# Mutations in a minibinder against an XRE-family transcriptional regulator

The starting design was an 89-residue minibinder that laid two helices against its target, a Hyphomicrobiales transcriptional regulator with an XRE-family helix-turn-helix domain. All structures and binding outcomes described here were predicted by computation, and none was measured.

Target sequence: MSDTKKAPNDVDRHVGTRIRMRRTMLGMSQEKLGEALGITFQQVQKYEKGTNRVSASRLQQISTTLGVTIDYFYAGAEAATAGAGGFAEGAAAPYEADILTGESLKLLRSFNKIRDARVRRKLAELAAAIAGSSDE

Starting binder sequence: SPIPEIQRRLRMLAIIRLILELIAILVELAIREKTKGLSPEEQERAVEEGLKDVEKEQEPVDEQLDKLNDELNKAEREERRRERRRRRQ

Co-folded model of the target and the binder:
């Protein structure tokens, strides 16, 4: 057995937190996710805490079930990926400026000035989460 | 049924957890700017040290999420057992 001092489960904990976050926003219980995967909810809990590593094939099942790409689960795990947010180029174009008014346009322009892709992604996730939790 | 209320509380905690993650990213960015003249290893140690307070705030939120998920799982199992009994009549 190697006794390397690698920080065990940091990536596993991050992936687990991302699974829990997406599942919770969809209103899906750990029991229902487990049913979709053919495992117990206790196993889902271990994945979400990062105490069990999620295999690549299992992570693909989870991504399909939760309606995201595998990249979603790794977003924010590496500081180096912050500079690789090439998607911003498409979103930076003010394509429909004359239908945007007031606050929406100010938000879009400010959002496009944010250079860190992790900050942009987290802000977009927060806005979506807040919008989806409005009272009925 | 308690399920919708538990789900609403889970969503609220998830939003709080997202805010804490944003705070963590902002703290990290501030530290990296302040330490940009240092070696990568020194920067990483500064980031780890500076994030300790945010991590302390994340722990109780994660504990509450765990508790509510356990409650949701239990409530769903009880509801399924009641449905099976009704169908067997």
């Amino acid at each position: 057995m190697s006794d390397t001092k690698k920080a065990p489960n940091d990536v596993d904990r991050h992936v687990g937190t991302r699974i829990r976050m997406r599942r919770t926003m969809l209103g899906m219980s750990q029991e229902k996710l487990g049913e979709a995967l053919g495992i117990t909810f206790q196993q889902v809990q271990k994945y979400e805490k990062g105490t069990n590593r999620v295999s690549a094939s299992r992570l693909q099942q989870i991504s399909t079930t939760l309606g995201v790409t595998i990249d979603y689960f790794y977003a924010g795990a590496e500081a180096a990926t912050a500079g690789a947010g090439g998607f911003a180029e498409g979103a930076a174009a003010p394509y429909e400026a004359d239908i945007l008014t007031g606050e929406s346009l100010k938000l879009l322009r400010s959002f496009n000035k944010i250079r860190d892709a992790r900050v942009r992604r987290k802000l977009a996730e927060l806005a979506a989460a807040i919008a989806g939790s409005s009272d009925e | 049924s308690p399920i919708p209320e538990i789900q609403r509380r889970l969503r609220m905690l998830a939003i709080i957890r997202l805010i804490l993650e944003l705070i963590a990213i902002l703290v990290e960015l501030a530290i990296r700017e302040k330490t940009k003249g240092l070696s990568p290893e020194e920067q990483e140690r500064a980031v780890e040290e500076g994030l300790k307070d945010v991590e302390k705030e994340q722990e109780p939120v994660d504990e509450q999420l765990d508790k509510l998920n356990d409650e949701l799982n239990k409530a769903e199992r009880e509801e399924r057992r009641r449905e099976r009994r009704r169908r067997r009549q």

Binder helix 1 made largely nonpolar contacts with target Met21, Thr24 and the stretch from Asp116 to Ile130. Helix 2 made more polar contacts, including with target Arg20, Arg23, Ser29 to Glu31, and Glu35. Each design was built from and compared with the best so far, called the parent. Below, residues belong to the binder unless marked as the target's.

Design 1. Ala14Leu was predicted to strengthen binding. In helix 1, alanine had touched only target Thr24, whereas leucine also reached target Met21 and Met25, plausibly covering more of this nonpolar patch. Contacts shifted elsewhere too: Arg11 gained target Gly132 and Ser133, while Leu22 lost target Leu126. This design became the parent.

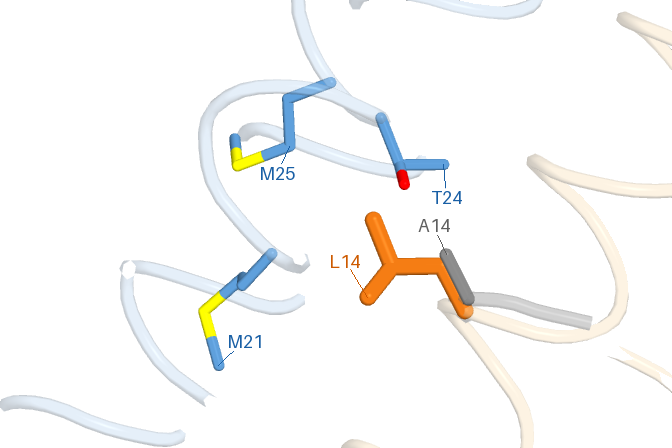
Ala14Leu beside target Met21, Thr24 and Met25, with the old side chain gray, the new one orange and target residues blue. Throughout, dashed lines are the polar contacts of just the one model drawn; the text follows the consensus of the predictions, so the two can differ.

Design 2. Pro4Glu + Glu44Lys + Gln64Glu + Asn73Glu scored far below the parent, and no reliable binding mode emerged. Only Asn73, in helix 2, had made steady contacts, hydrogen-bonding to target Gln30 and the Glu31 backbone and resting on target Phe41. A carboxylate near target Glu31 may have been repelled, but no mutation was tested alone. The parent was kept.

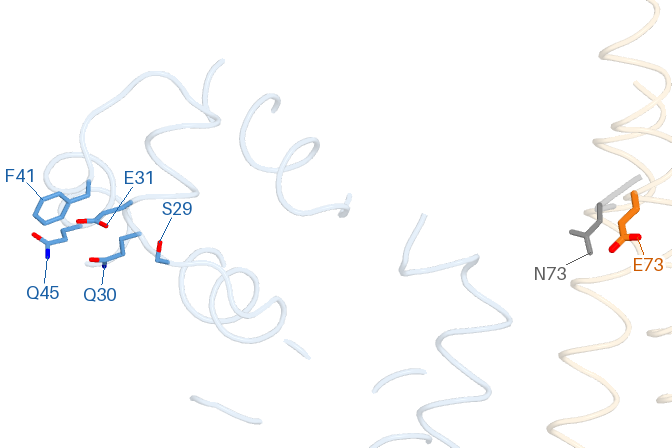
Asn73Glu with target Gln30, Glu31 and Phe41.

Design 3. Arg17Tyr had a large positive predicted effect. The helix 1 arginine had sat close to target Arg20, pairing like charges. Tyrosine removed that pairing and set its ring against target Thr17. Relief of repulsion and the new packing probably both helped. Tyr17 was carried forward.

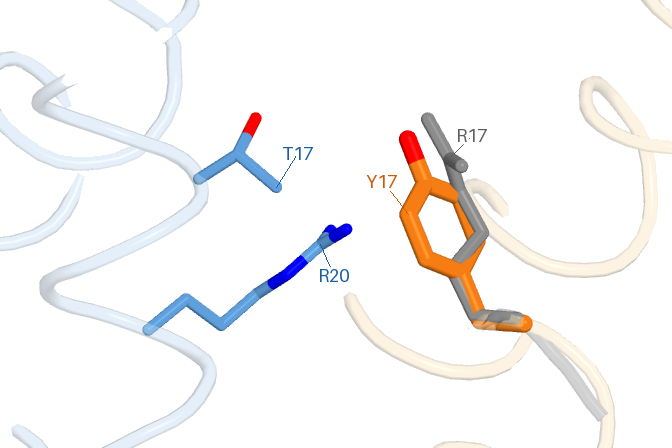
Arg17Tyr with target Thr17 and Arg20.

Design 4. Leu14His + Leu18Thr + Glu28Leu + Arg80Glu gave much weaker predicted binding, with no dependable placement of the binder. Leu14 had covered target Met21 and Thr24, and Leu18 target Met21, Lys122, Glu125 and Leu126. Glu28 had formed a salt bridge with target Arg118, as had Arg80 with target Glu31 and Glu35. More polar helix 1 contacts, a removed charge and a reversed one could each have contributed. None was retained.

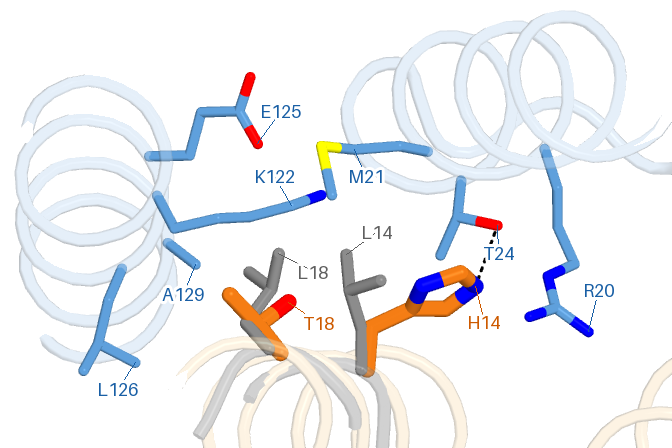
Leu14His and Leu18Thr with target Met21, Thr24, Lys122, Glu125 and Leu126.

Design 5. Leu18Tyr scored below the parent. Tyrosine kept leucine's contacts with target Met21, Lys122, Glu125 and Leu126 and added target Ala129, so lost contacts did not explain the result. A bulky, rigid ring with a polar tip may fit this site less comfortably than a branched aliphatic chain. Leu18 stayed.

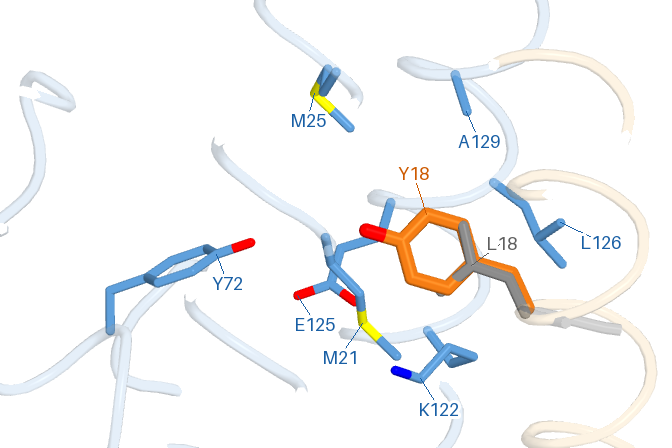
Leu18Tyr with target Met21, Lys122, Glu125, Leu126 and Ala129.

Design 6. Asn69Asp left predicted binding essentially unchanged. The helix 2 asparagine had hydrogen-bonded to target Arg23 and lain against target Gln30. Aspartate kept the Gln30 contact and formed salt bridges with target Arg20 and Arg23, but also approached target Glu48. Attraction and repulsion may have cancelled. The parent was kept.

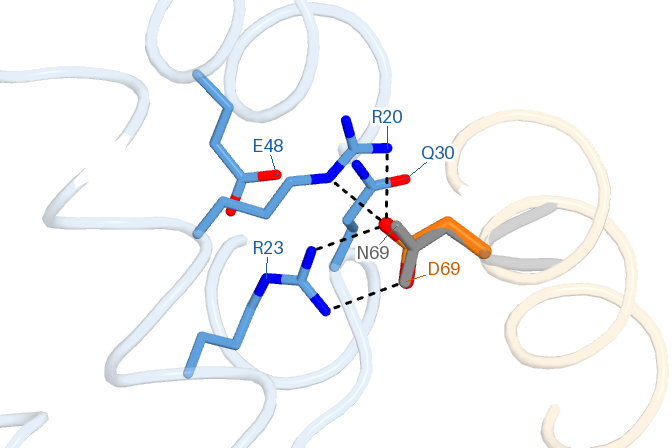
Asn69Asp with target Arg20, Arg23, Gln30 and Glu48.

Design 7. Leu10Ala + Leu13Trp + Asp53Gly + Asn73Met gave stronger predicted binding. Position 10 only grazed target Thr24 before and after, and positions 13 and 53 had no steady target contact. Met73 exchanged asparagine's hydrogen bonds for packing against target Gln30 and Glu31, while still touching target Phe41. Elsewhere, Tyr17 gained target Met21, Asp66 paired with target Arg20, and Asp70 lost its hydrogen bond to target Gln45. Methionine's nonpolar contact offered a possible explanation, but was not isolated. All four mutations entered the new parent.

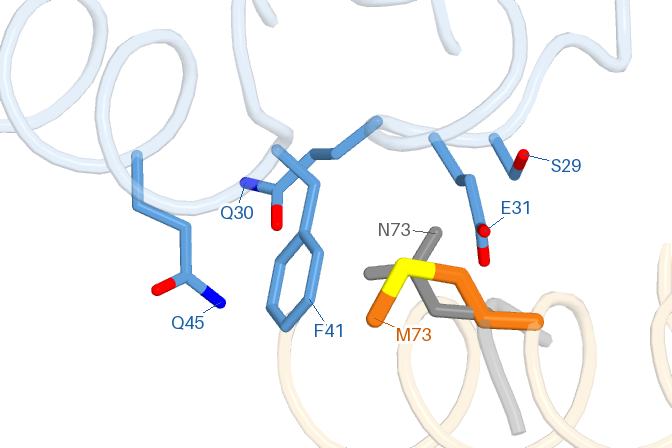
Asn73Met with target Gln30, Glu31, Phe41 and Gln45.

Design 8. Gln7Glu + Arg11Met + Met73Arg + Arg80Pro was predicted to weaken binding greatly, leaving the complex poorly defined. Gln7 had hydrogen-bonded to the target Gly27 backbone, and Met73 had lain on target Gln30, Glu31 and Phe41. Arg11 had paired with target Glu136, and Arg80 with target Glu31 and Glu35. The replacements could not form those salt bridges, and proline may have disrupted helix 2, though the causes could not be separated. The set was discarded.

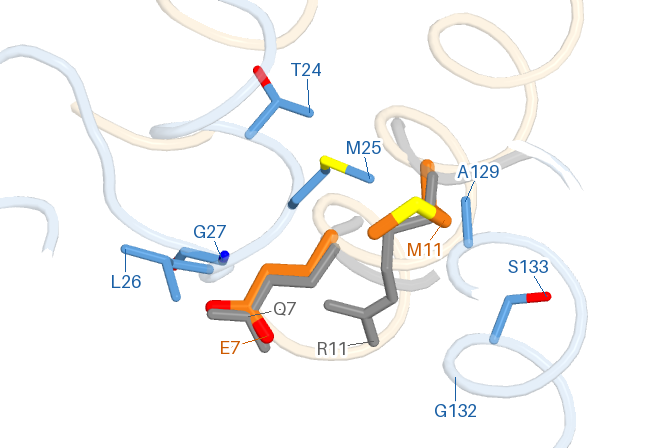
Arg11Met and Gln7Glu with target Gly27, Gly132 and Ser133.

Design 9. Glu21Gln + Asp66Glu + Leu72Met + Met73Gln had a large negative predicted effect. Gln21 replaced a salt bridge to target Lys122 with hydrogen bonds to target Lys122 and Thr17. Position 66 switched its salt bridge from target Arg20 to Lys49, while position 72 stayed on target Ser29. Gln73 hydrogen-bonded to the target Glu31 backbone but lost target Gln30 and Phe41. Tyr17, Leu18 and position 21 all lost target Met21, suggesting that new hydrogen bonds did not compensate for lost packing and charge pairing. The parent was kept.

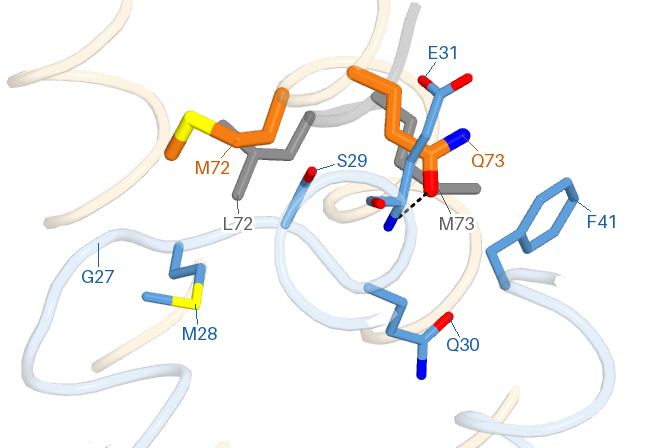
Met73Gln and Leu72Met with target Ser29, Gln30, Glu31 and Phe41.

Design 10. Glu28Arg scored about level with the parent. A salt bridge with target Arg118 gave way to neighboring like charges, and Leu18 lost target Lys122 and Glu125. The contacts did not explain this tolerance, although flexible charged side chains toward the end of an interface may be screened by water. Glu28 stayed.

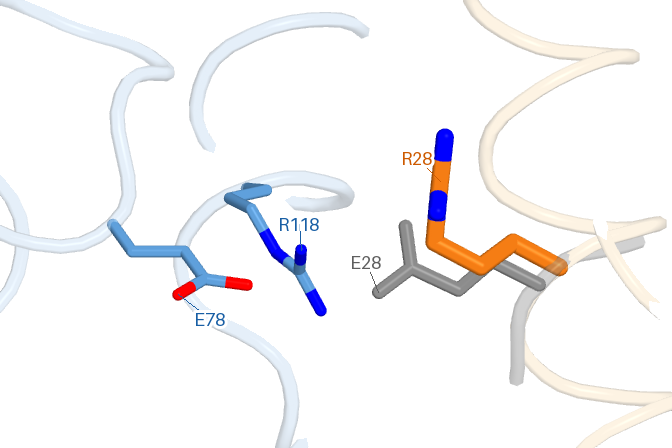
Glu28Arg with target Glu78 and Arg118.

Design 11. Tyr17Gln + Leu18Glu + Met73Ala + Arg80Lys scored far below the parent and yielded no trustworthy complex. Tyr17 and Leu18 had both covered target Met21, Met73 had reached target Phe41, and Arg80 had paired with target Glu31 and Glu35. Lysine preserved the charge, but the other mutations removed nonpolar surface, and Glu18 would have put a charge near target Leu126 and Glu125. These remained possible causes only, and none of the mutations was retained.

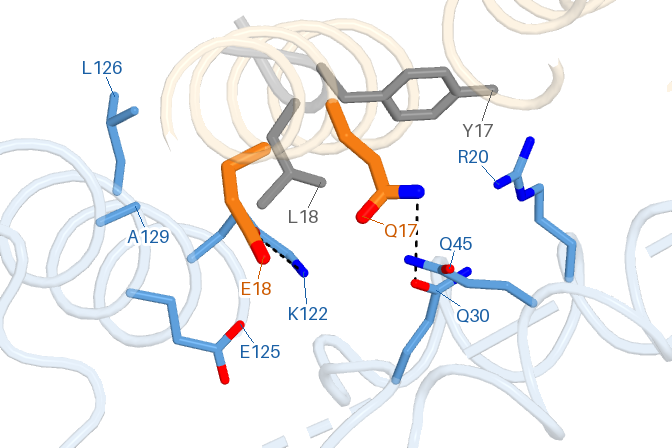
Leu18Glu and Tyr17Gln with target Arg20, Lys122, Glu125 and Leu126.

Design 12. Leu14Lys made predicted binding much weaker, and the binder could no longer be placed with confidence. Leucine had rested on target Met21, Thr24 and Met25. Burying a charge against this uncharged, methionine-rich patch was the likely cost. Leu14 stayed.

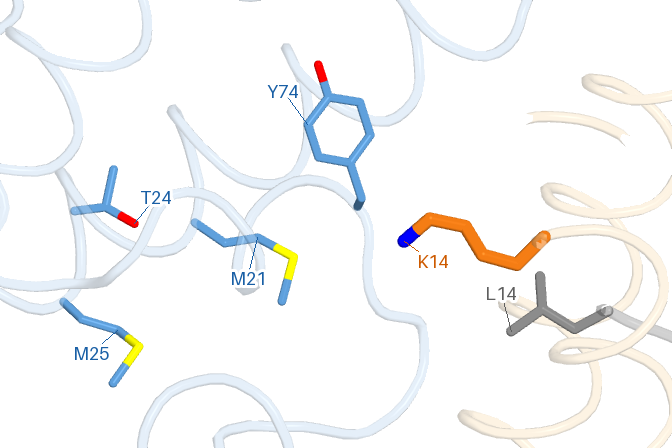
Leu14Lys with target Met21, Thr24 and Met25.

Design 13. Arg32Lys had a neutral predicted effect. Neither side chain made steady contact with the target from this helix 1 position, and the charge was conserved, so little change was to be expected. Leu18 lost target Glu125 without apparent cost. The parent was kept.

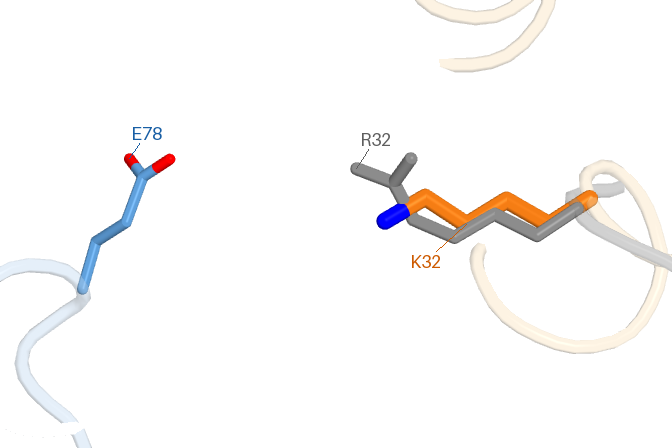
Arg32Lys with target Glu78.

Design 14. Gln7Tyr was predicted to weaken binding. Like glutamine, tyrosine lay against target Gly27 and hydrogen-bonded to its backbone, and Arg11 gained target Gly132. The contacts therefore did not account for the decline, though a flexible amide may suit this loop better than a rigid ring. Gln7 stayed.

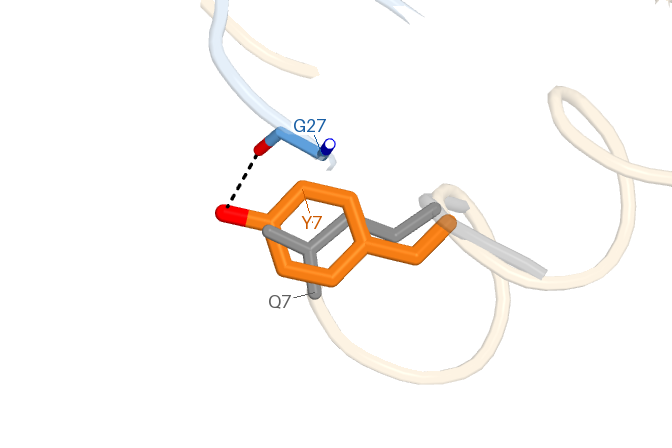
Gln7Tyr with target Gly27.

Design 15. Leu14Ala + Tyr17Arg + Asn69Glu + Glu76Asp had a strongly negative predicted effect, with no credible bound arrangement. Leu14 and Tyr17 had shared target Met21, Asn69 had hydrogen-bonded to target Arg23 and Gln30, and Glu76 to target Ser29. Design 3 made the return of arginine near target Arg20 a reasonable suspect, but the altered side-chain lengths at the other positions may also have mattered. The set was discarded.

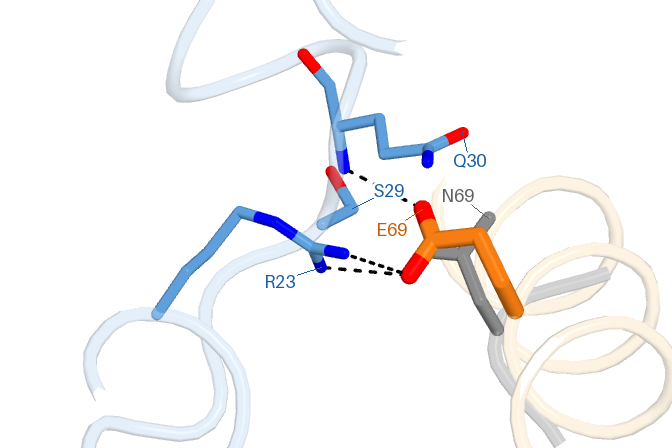
Asn69Glu with target Arg23, Ser29 and Gln30.

Design 16. Leu14Ala left predicted binding about the same. Alanine lost target Met25 but kept target Met21 and Thr24; Leu22 gained target Leu126, while Leu18 lost target Lys122. Leucine's advantage in design 1 thus appeared to depend on its surroundings, perhaps because Tyr17 now helped cover target Met21. This mutation alone was also unlikely to explain design 15. The parent was kept.

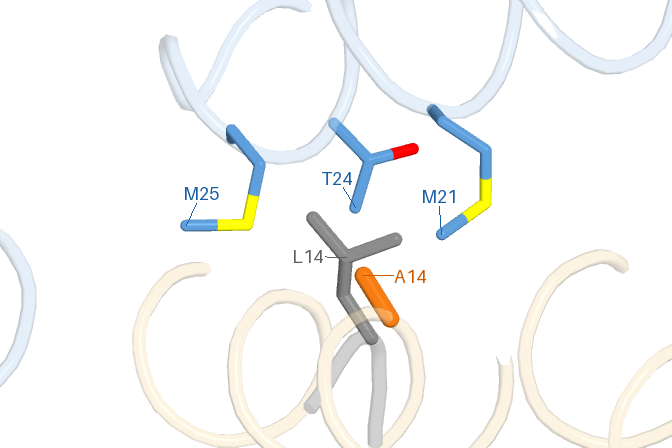
Leu14Ala with target Met21, Thr24 and Met25.

The best design overall was design 7, which carried Leu10Ala + Leu13Trp + Ala14Leu + Arg17Tyr + Asp53Gly + Asn73Met. It scored far above the starting design, and its interface was predicted with confidence.

Final binder sequence: SPIPEIQRRARMWLIIYLILELIAILVELAIREKTKGLSPEEQERAVEEGLKGVEKEQEPVDEQLDKLNDELMKAEREERRRERRRRRQ

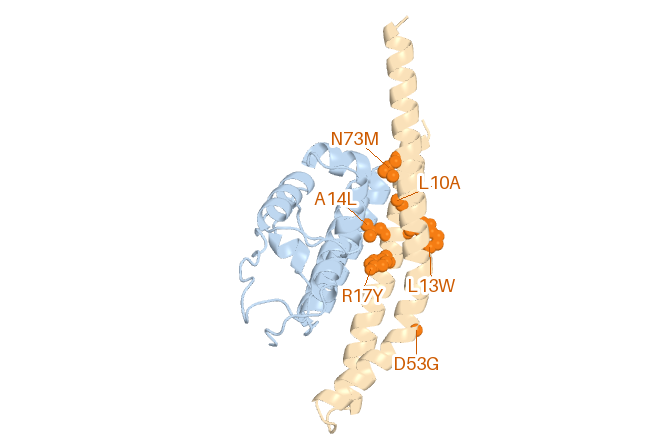
The final complex, with the target pale blue, the binder pale orange and side chains that differ from the start as orange spheres.

The predictions favored an uncharged helix 1 surface around target Met21. Position 14 suited leucine, or alanine in the later parent, but not lysine. Position 18 preferred leucine to tyrosine against target Lys122 and Leu126. The largest gain came from replacing arginine with tyrosine at position 17, near target Thr17 and Arg20. Glutamine was preferred to tyrosine at position 7, against the target Gly27 loop. Ile15, Ile19, Leu22 and Ile25 extended the modelled packing but were never varied.

On helix 2, the predictions accepted asparagine or aspartate at position 69 beside target Arg23, and the best design had methionine at position 73 against target Phe41. It also paired Glu21 with target Lys122, Asp62 and Asp66 with target Arg20, and Arg80 with target Glu31 and Glu35. The individual worth of Met73 and these pairs was not established, and the Glu28 salt bridge appeared dispensable. The clearest things to avoid were positive charge at positions 14 and 17 and tyrosine at positions 7 and 18.